Scientist: The target is an ANR family transcriptional regulator from Haemophilus parahaemolyticus, or one domain of it: MQPLKNFTTLLESPEAYNARVRAVHLEKMAAREEKDKPRRHKLYTEAAELWEKAKALKQCADLMAYCERRKAYCLSTAALASK

The starting binder is a nanobody: QVQLVESGGGLVQAGGSLRLSCAVSGRSVDDDPYGWFRQAPGKEREFVAGIDVDSFFTYVADSAKGRFTISRDNAKNSVYLQMDSLKPEDTALYYCAAADVGKGHGRFRPSSFDYWGQGTQVTVSS

The two are predicted to dock like this:
């Protein structure tokens, strides 16, 4: 019986993974909030904070760059919601 | 309760293509990581492809790189495996699996997946 090959080694700490997952869920909640602009702004702002936390936990370069892009998206979208 | 139902398997000639579908109920496909695994007779279940909660990271086993693509469709609450350039060694029972995201970081080992479908057979003739 051969072992599983190419099983992805997790390059992400549990703390970083949990922060990223929560950031994704907050973004999804924010995207669904069409009426309450202050709440939409708050949710995107909180998601951005979690993206920064995930980035700061020192992942591989591709994951860090992705977290920075998502953080920037959340912040710009929060700014639009405040208008 | 989460249910996963695979479909789209069948008999295909080498070099052909198939698209497997995994219909998910009881949970949104956006909320969990998903994987495709396969098991040929007499072998252990092996990882084929995986997709993370944010769809940015997809993973494909080396044996399938360049040939297989995993994706998700939120409107149909489904996960797909597009299989191109099929080879006889791809013959196996293909399983869709979902991990409860709250259980952490080992997302592409069989022991890290909490929910499994019944499997769909793929047979590639030479």
């Amino acid at each position: 019986m051969q072992p599983l090959k190419n099983f992805t080694t997790l390059l992400e700490s549990p703390e970083a993974y949990n922060a990223r997952v929560r950031a994704v869920h907050l973004e999804k909640m924010a995207a669904r909030e069409e009426k309450d602009k202050p709440r939409r702004h708050k949710l995107y702002t909180e998601a951005a904070e979690l993206w920064e936390k995930a980035k700061a936990l020192k992942q591989c370069a591709d994951l860090m760059a992705y977290c920075e892009r998502r953080k920037a998206y959340c912040l710009s979208t929060a700014a639009l919601a405040s208008k | 309760q989460v249910q996963l139902v695979e479909s789209g398997g069948g008999l295909v000639q080498a070099g052909g293509s198939l698209r497997l579908s995994c219909a998910v109920s009881g949970r949104s496909v956006d909320d969990d990581p998903y994987g495709w695994f396969r098991q040929a007779p007499g072998k252990e279940r092996e990882f084929v492809a995986g997709i993370d909660v944010d769809s940015f990271f997809t993973y494909v086993a080396d044996s399938a790189k360049g040939r297989f693509t995993i994706s998700r469709d939120n409107a149909k609450n489904s996960v797909y495996l597009q299989m191109d350039s099929l080879k006889p060694e791809d013959t196996a029972l293909y399983y869709c699996a979902a991990a409860d995201v709250g259980k952490g970081h080992g997302r592409f080992r069989p022991s890290s997946f909490d929910y499994w479908g019944q499997g769909t057979q793929v047979t590639v003739s030479s």

Where is the site?

Colleague: It spans the target's N-terminal stretch, M1 to E12, a helical face from Y17 to R32, and further helical residues including L63, Y66 and R70. Numbering is sequential along each chain, with no antibody scheme. Structures and outcomes alike come from computation, with no assay behind them.

Scientist: The starting nanobody is our template, the best design so far. What do F108S and P110I in CDR3 do?

Colleague: Predicted stability is about the same, so the template stays. The loop gives up an aromatic ring and a rigid proline, but neither version docks reliably, leaving no contacts to compare.

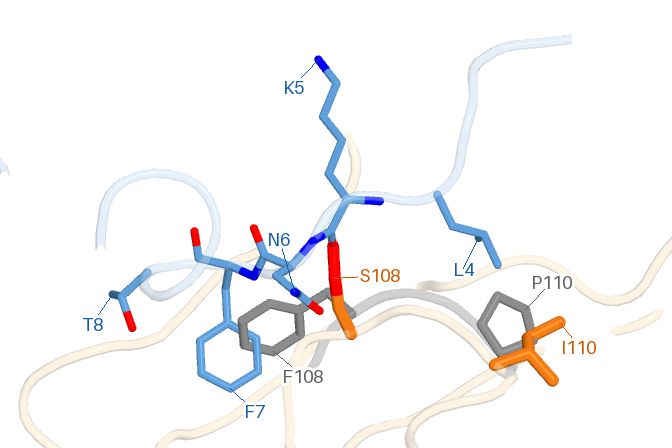
Binder swaps F108S and P110I near target L4 to T8, with old side chains gray, new ones orange and target residues blue. Only one of the repeated predictions is pictured each time, with dashes for its possible hydrogen bonds; some don't hold up in repeat predictions, and the text doesn't count them.

Scientist: And D54W in CDR2 with R107Q in CDR3?

Colleague: That is a predicted loss. An acid becomes a bulky aromatic and an arginine a neutral amide, but without a trustworthy pose the cause is unclear.

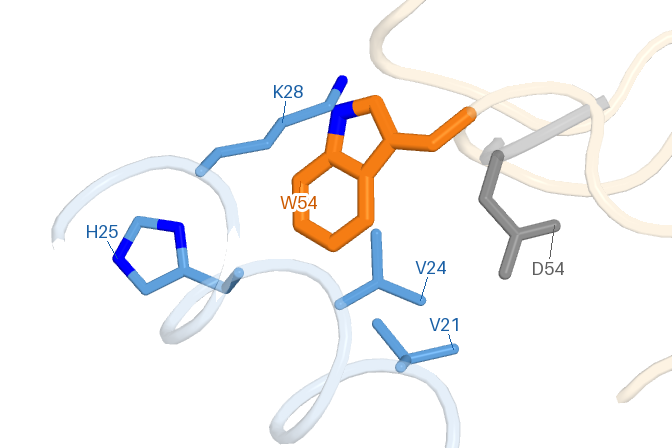
Binder swap D54W with target V21, V24, H25 and K28, the old binder overlaid on the new pose.

Scientist: What about V53G in CDR2 with F108M?

Colleague: The pair is predicted to destabilize the complex. Glycine removes a branched side chain and may loosen the loop, while methionine replaces a ring with a flexible chain. Placement remains uncertain, and either swap could be responsible.

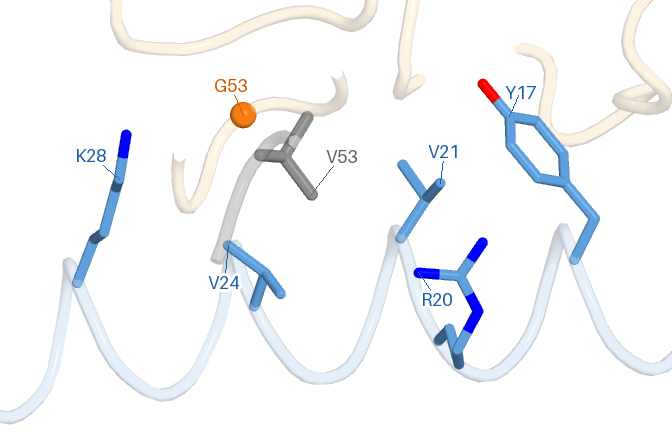
Binder swap V53G with target Y17, R20, V21, V24 and K28.

Scientist: How do G104Y and H105G in CDR3 fare?

Colleague: They make no appreciable predicted difference. A ring and a glycine effectively trade places, and the binder still has no dependable pose. Neither swap is kept.

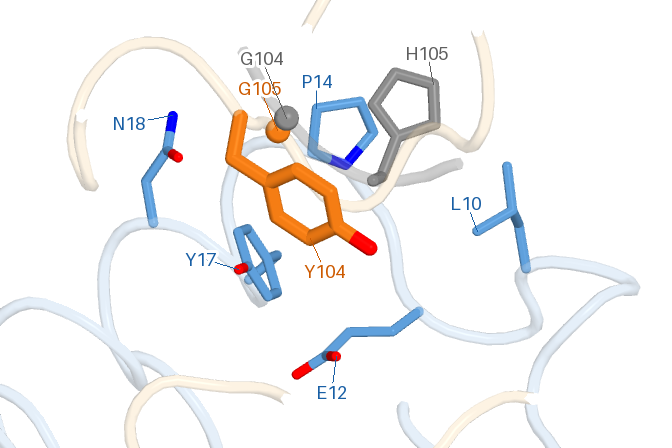
Binder swaps G104Y and H105G with target L10, E12, P14, Y17 and N18.

Scientist: And F57D in CDR2 with R109G in CDR3?

Colleague: This mutant is a predicted loss. It sheds two large side chains and becomes more negative, but its position is too uncertain to link that to any contact.

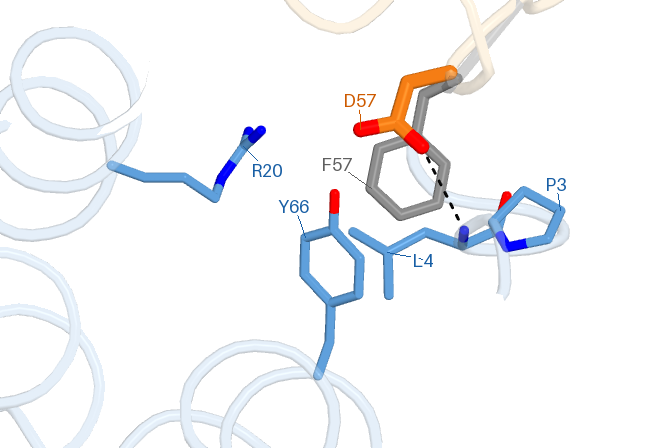
Binder swap F57D with target P3, L4, R20 and Y66, the old binder overlaid on the new pose.

Scientist: What happens with D31W in CDR1 and Y59S in CDR2?

Colleague: They are predicted to stabilize the complex, and this mutant becomes the template. A well-defined pose appears. Binder W31 lies against target H25 and M29, with a backbone hydrogen bond to H25, while binder S59 touches target N6. Plausibly the broad indole covers the helix surface and the small serine makes room for the target's N-terminal stretch, though their contributions can't be separated.

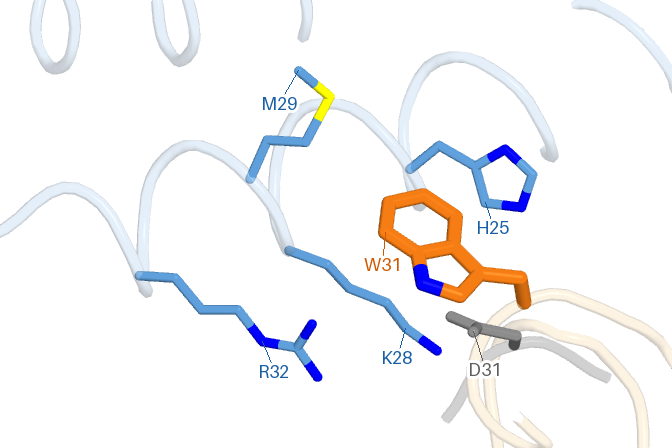
Binder swap D31W with target H25, K28, M29 and R32.

Scientist: On that template, what do H105D and F108Y in CDR3 do?

Colleague: They bring a predicted gain, and both are carried forward. Binder H105 has a backbone hydrogen bond to target Y17, which D105 only grazes. Binder F108 rests on target T8, whereas Y108 has no lasting partner. Elsewhere, binder K65 meets target N6, and binder D52 loses its hydrogen bond to target Y17. These changes are mostly losses and don't explain the result.

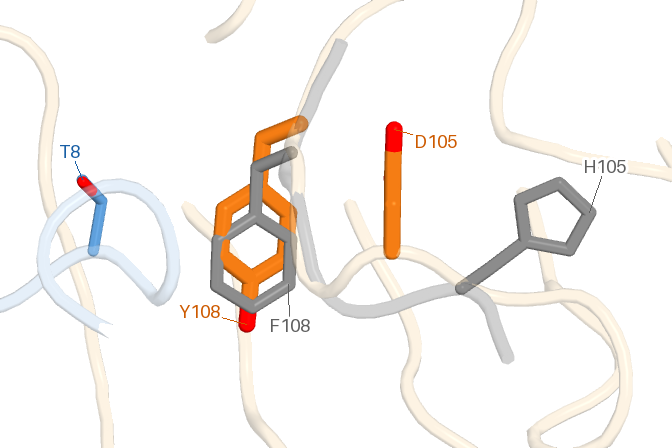
Binder swaps H105D and F108Y with target T8.

Scientist: What about F57R alone?

Colleague: It is predicted to destabilize the complex severely. Binder F57 nestles among target F7, R20, L63 and Y66, and with arginine the pose is no longer reliable. A positive charge probably suits neither the hydrophobic neighbours nor target R20.

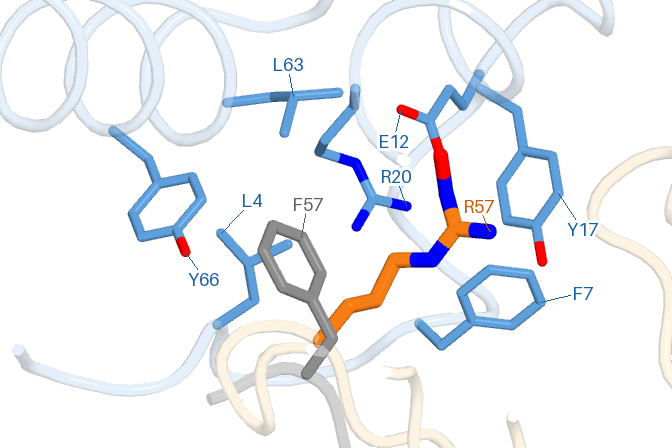
Binder swap F57R with target residues including F7, R20, L63 and Y66.

Scientist: And F57Y with G106V in CDR3?

Colleague: A large predicted loss follows, and the docking becomes uncertain. Tyrosine adds a hydroxyl that the largely nonpolar pocket may not accommodate. Binder G106 makes a backbone hydrogen bond to target T9, an approach valine could obstruct. Either might account for the loss.

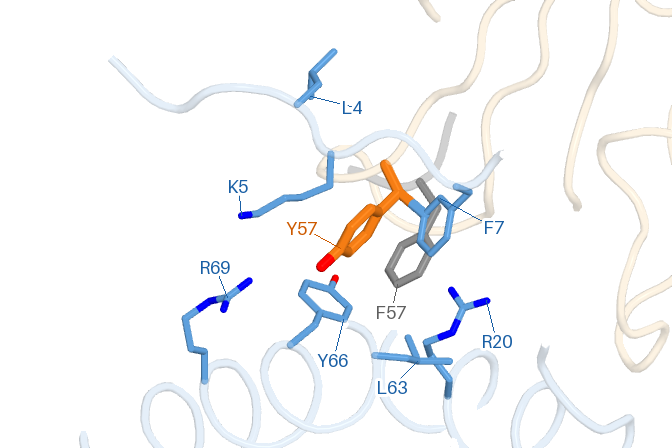
Binder swap F57Y with target residues including F7, R20, L63 and Y66.

Scientist: How does D30S in CDR1 fare?

Colleague: That swap is predicted to destabilize the complex strongly. Binder D30 forms salt bridges with target K28 and R32, and also lies against K28 with a backbone hydrogen bond to it. The serine mutant has no settled pose, suggesting that a neutral hydroxyl can't replace the carboxylate at this positive patch.

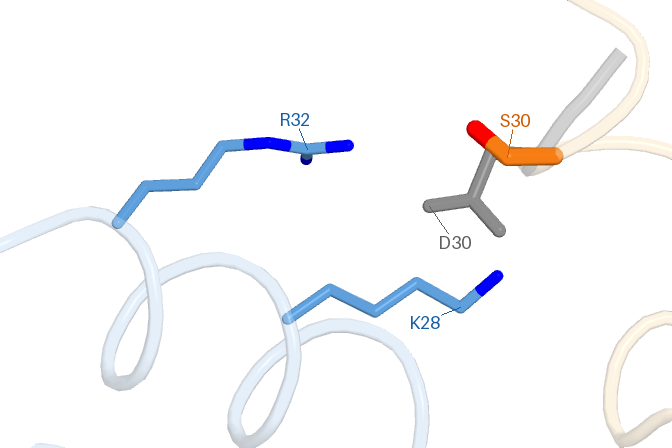
Binder swap D30S with target K28 and R32.

Scientist: What does F56L in CDR2 do?

Colleague: The prediction is essentially level, so the template keeps F56. That ring contacts target M1 and Y66, while leucine contacts P3 and Y66, and binder K65 leaves target N6. Another hydrophobic side chain apparently serves here without being aromatic.

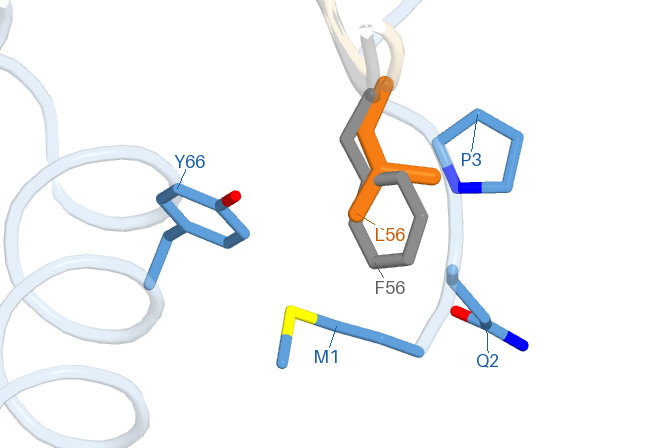
Binder swap F56L with target M1, Q2, P3 and Y66.

Scientist: And W31D with D105H, restoring two starting residues?

Colleague: Together they give a predicted loss. Binder D31 keeps the backbone hydrogen bond to target H25 and adds a salt bridge to R32, but gives up tryptophan's packing against target H25, K28 and M29. Binder H105 contacts target P14 and Y17 and regains its backbone bond to Y17. Binder Y108 reaches target T8, while binder K65 leaves target N6. The lost indole surface may outweigh the additions, but neither swap is isolated.

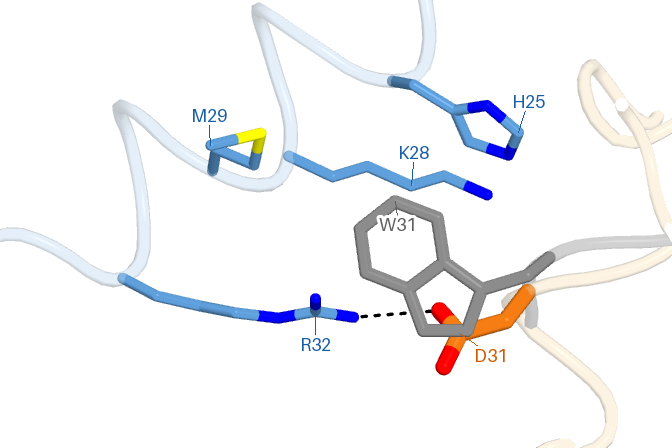
Binder swap W31D with target H25, K28, M29 and R32.

Scientist: What about S112E in CDR3?

Colleague: It is predicted to stabilize the complex greatly and joins the template. Neither serine nor glutamate holds a contact with the target, so no direct interaction explains this. CDR2 shifts its contacts, however: binder D52 and F57 now touch target T9, and binder F56 hydrogen-bonds to target F7, backbone to backbone. Binder K65 leaves target N6. An indirect effect through loop shape or overall charge is possible.

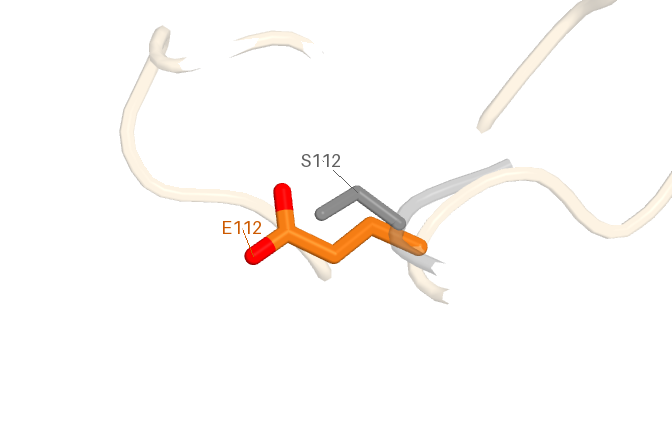
Binder swap S112E, the old binder overlaid on the new pose, with no target residue near enough to draw.

Scientist: From there, what do F57D and G104Y do?

Colleague: The predicted loss is large, and the binder docks differently. Binder F57's packing against target F7, T9, R20, L63 and Y66 gives way to a salt bridge from D57 to target K28. Binder G104 only skims target Y17, whereas Y104 leans on K28. Charge in the hydrophobic pocket is a likely problem, as with F57R, although the tyrosine may contribute.

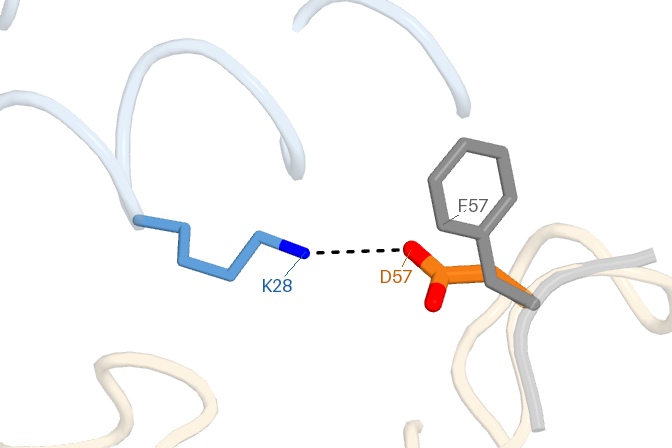
Binder swap F57D with target K28, the old binder overlaid on the new pose.

Scientist: And S59N with D105E?

Colleague: They are predicted to destabilize the complex markedly. In this template, binder S59 hydrogen-bonds to target T8 and T9, including T9's backbone, and touches L10. Asparagine keeps a bond to T9 but merely rests against T8. Binder E105 contacts target P14, where D105 brushes Y17. Binder D52 and F56 lose target T9 and Q2 respectively, though binder R72 escapes the like charge of target K28. Serine's short hydroxyl may fit the threonines better, but the swap at 105 could also matter.

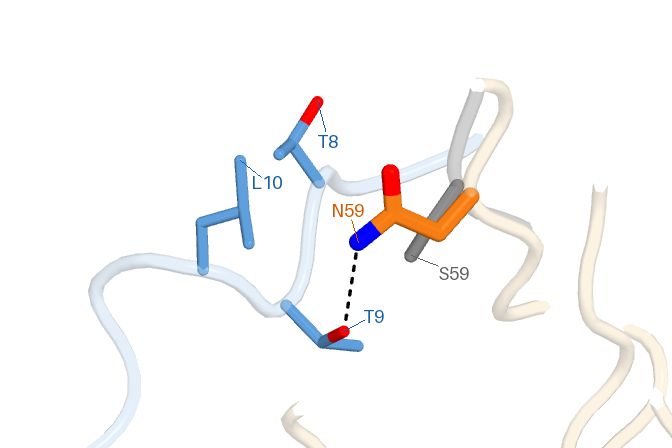
Binder swap S59N with target T8, T9 and L10.

Scientist: What happens with D30E?

Colleague: It gives a large predicted loss. Glutamate keeps the charge but holds none of aspartate's contacts with target K28 and R32. Binder W31, D52 and F56 also lose target M29, T9 and Q2 respectively, while binder D54 gains a salt bridge to target R20. Taken with D30S, this suggests the position needs both negative charge and a short reach.

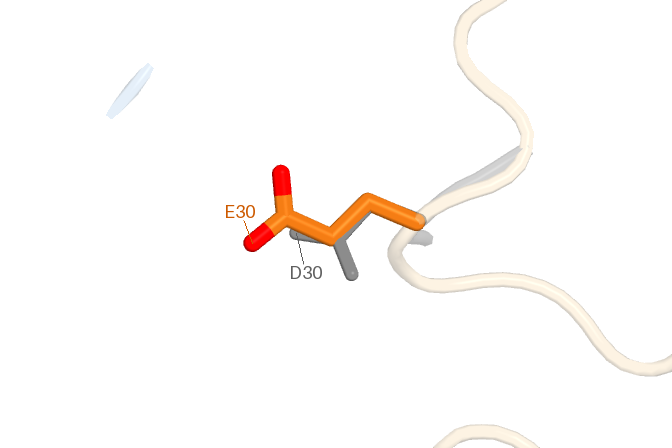
Binder swap D30E, the old binder overlaid on the new pose, with no target residue near enough to draw.

Scientist: How about G104A with R107S?

Colleague: This mutant is predicted to destabilize the complex sharply. Binder A104 grazes target Y17 just as glycine does. Binder R107 hydrogen-bonds to the backbone of target T9 and E12 and lies along L10, and serine keeps none of this. Binder D52 and F57 also lose target T9, and binder F56 loses target Q2. Arginine's long reach looks important, though alanine could also strain the loop.

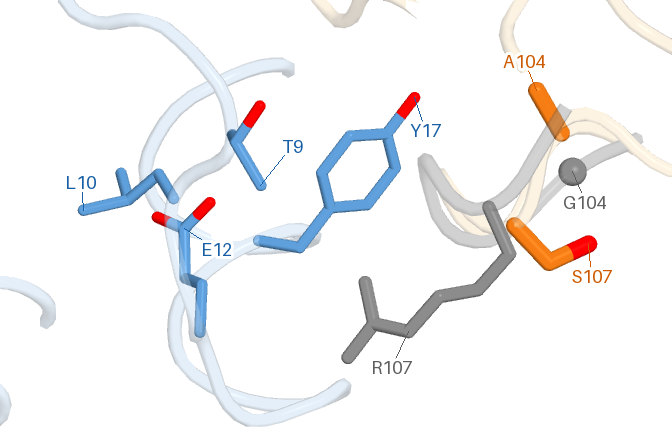
Binder swaps G104A and R107S with target T9, L10, E12 and Y17.

Scientist: And D30Y with D105L?

Colleague: The outcome is a heavy predicted loss, with no reliable pose. Tyrosine can't reproduce binder D30's salt bridges to target K28 and R32, which fits the other swaps there. Leucine replaces an aspartate that hardly meets target Y17, and its share is unknown.

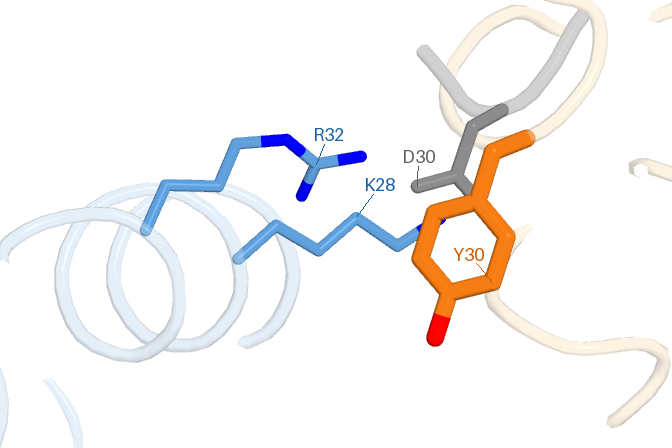
Binder swap D30Y with target K28 and R32, the mutant overlaid on the template's pose.

Scientist: Which design comes out best overall?

Colleague: The one carrying D31W, Y59S, H105D, F108Y and S112E, a large predicted gain over the start with a confidently modelled interface: QVQLVESGGGLVQAGGSLRLSCAVSGRSVDWDPYGWFRQAPGKEREFVAGIDVDSFFTSVADSAKGRFTISRDNAKNSVYLQMDSLKPEDTALYYCAAADVGKGDGRYRPSEFDYWGQGTQVTVSS

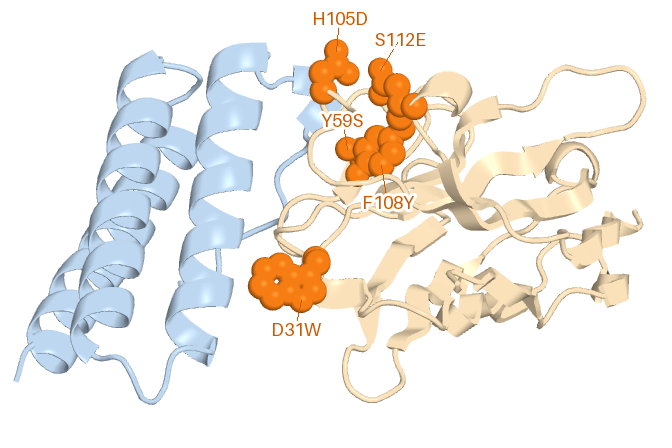
The final complex, with the target pale blue, the binder pale orange and side chains that differ from the start as orange spheres.

Scientist: So what does this target want from a binder?

Colleague: In CDR1, the predictions favor aspartate at 30 for target K28 and R32, beside a broad tryptophan at 31 covering target H25 and M29. In CDR2, they favor phenylalanine at 57 among target F7, L63 and Y66, and a small hydroxyl at 59 for target T8 and T9, while 56 accepts phenylalanine or leucine. Binder F56 and T58 pair with the backbone of target F7, binder V53 covers target V21 and V24, and binder D52 and D54 form salt bridges with target R20 and R70 respectively.

In CDR3, they favor glycine at 106 and arginine at 107 for hydrogen bonds around target T9, plus E112 and the D105 and Y108 pair, despite their scant contact. The evidence is clearest for 30, 57 and 112, where single swaps have large effects; most other preferences rest on paired swaps or modelled contacts. The predictions argue against charge at 57, lengthening or neutralizing D30 and, less certainly, enlarging S59 or shortening R107.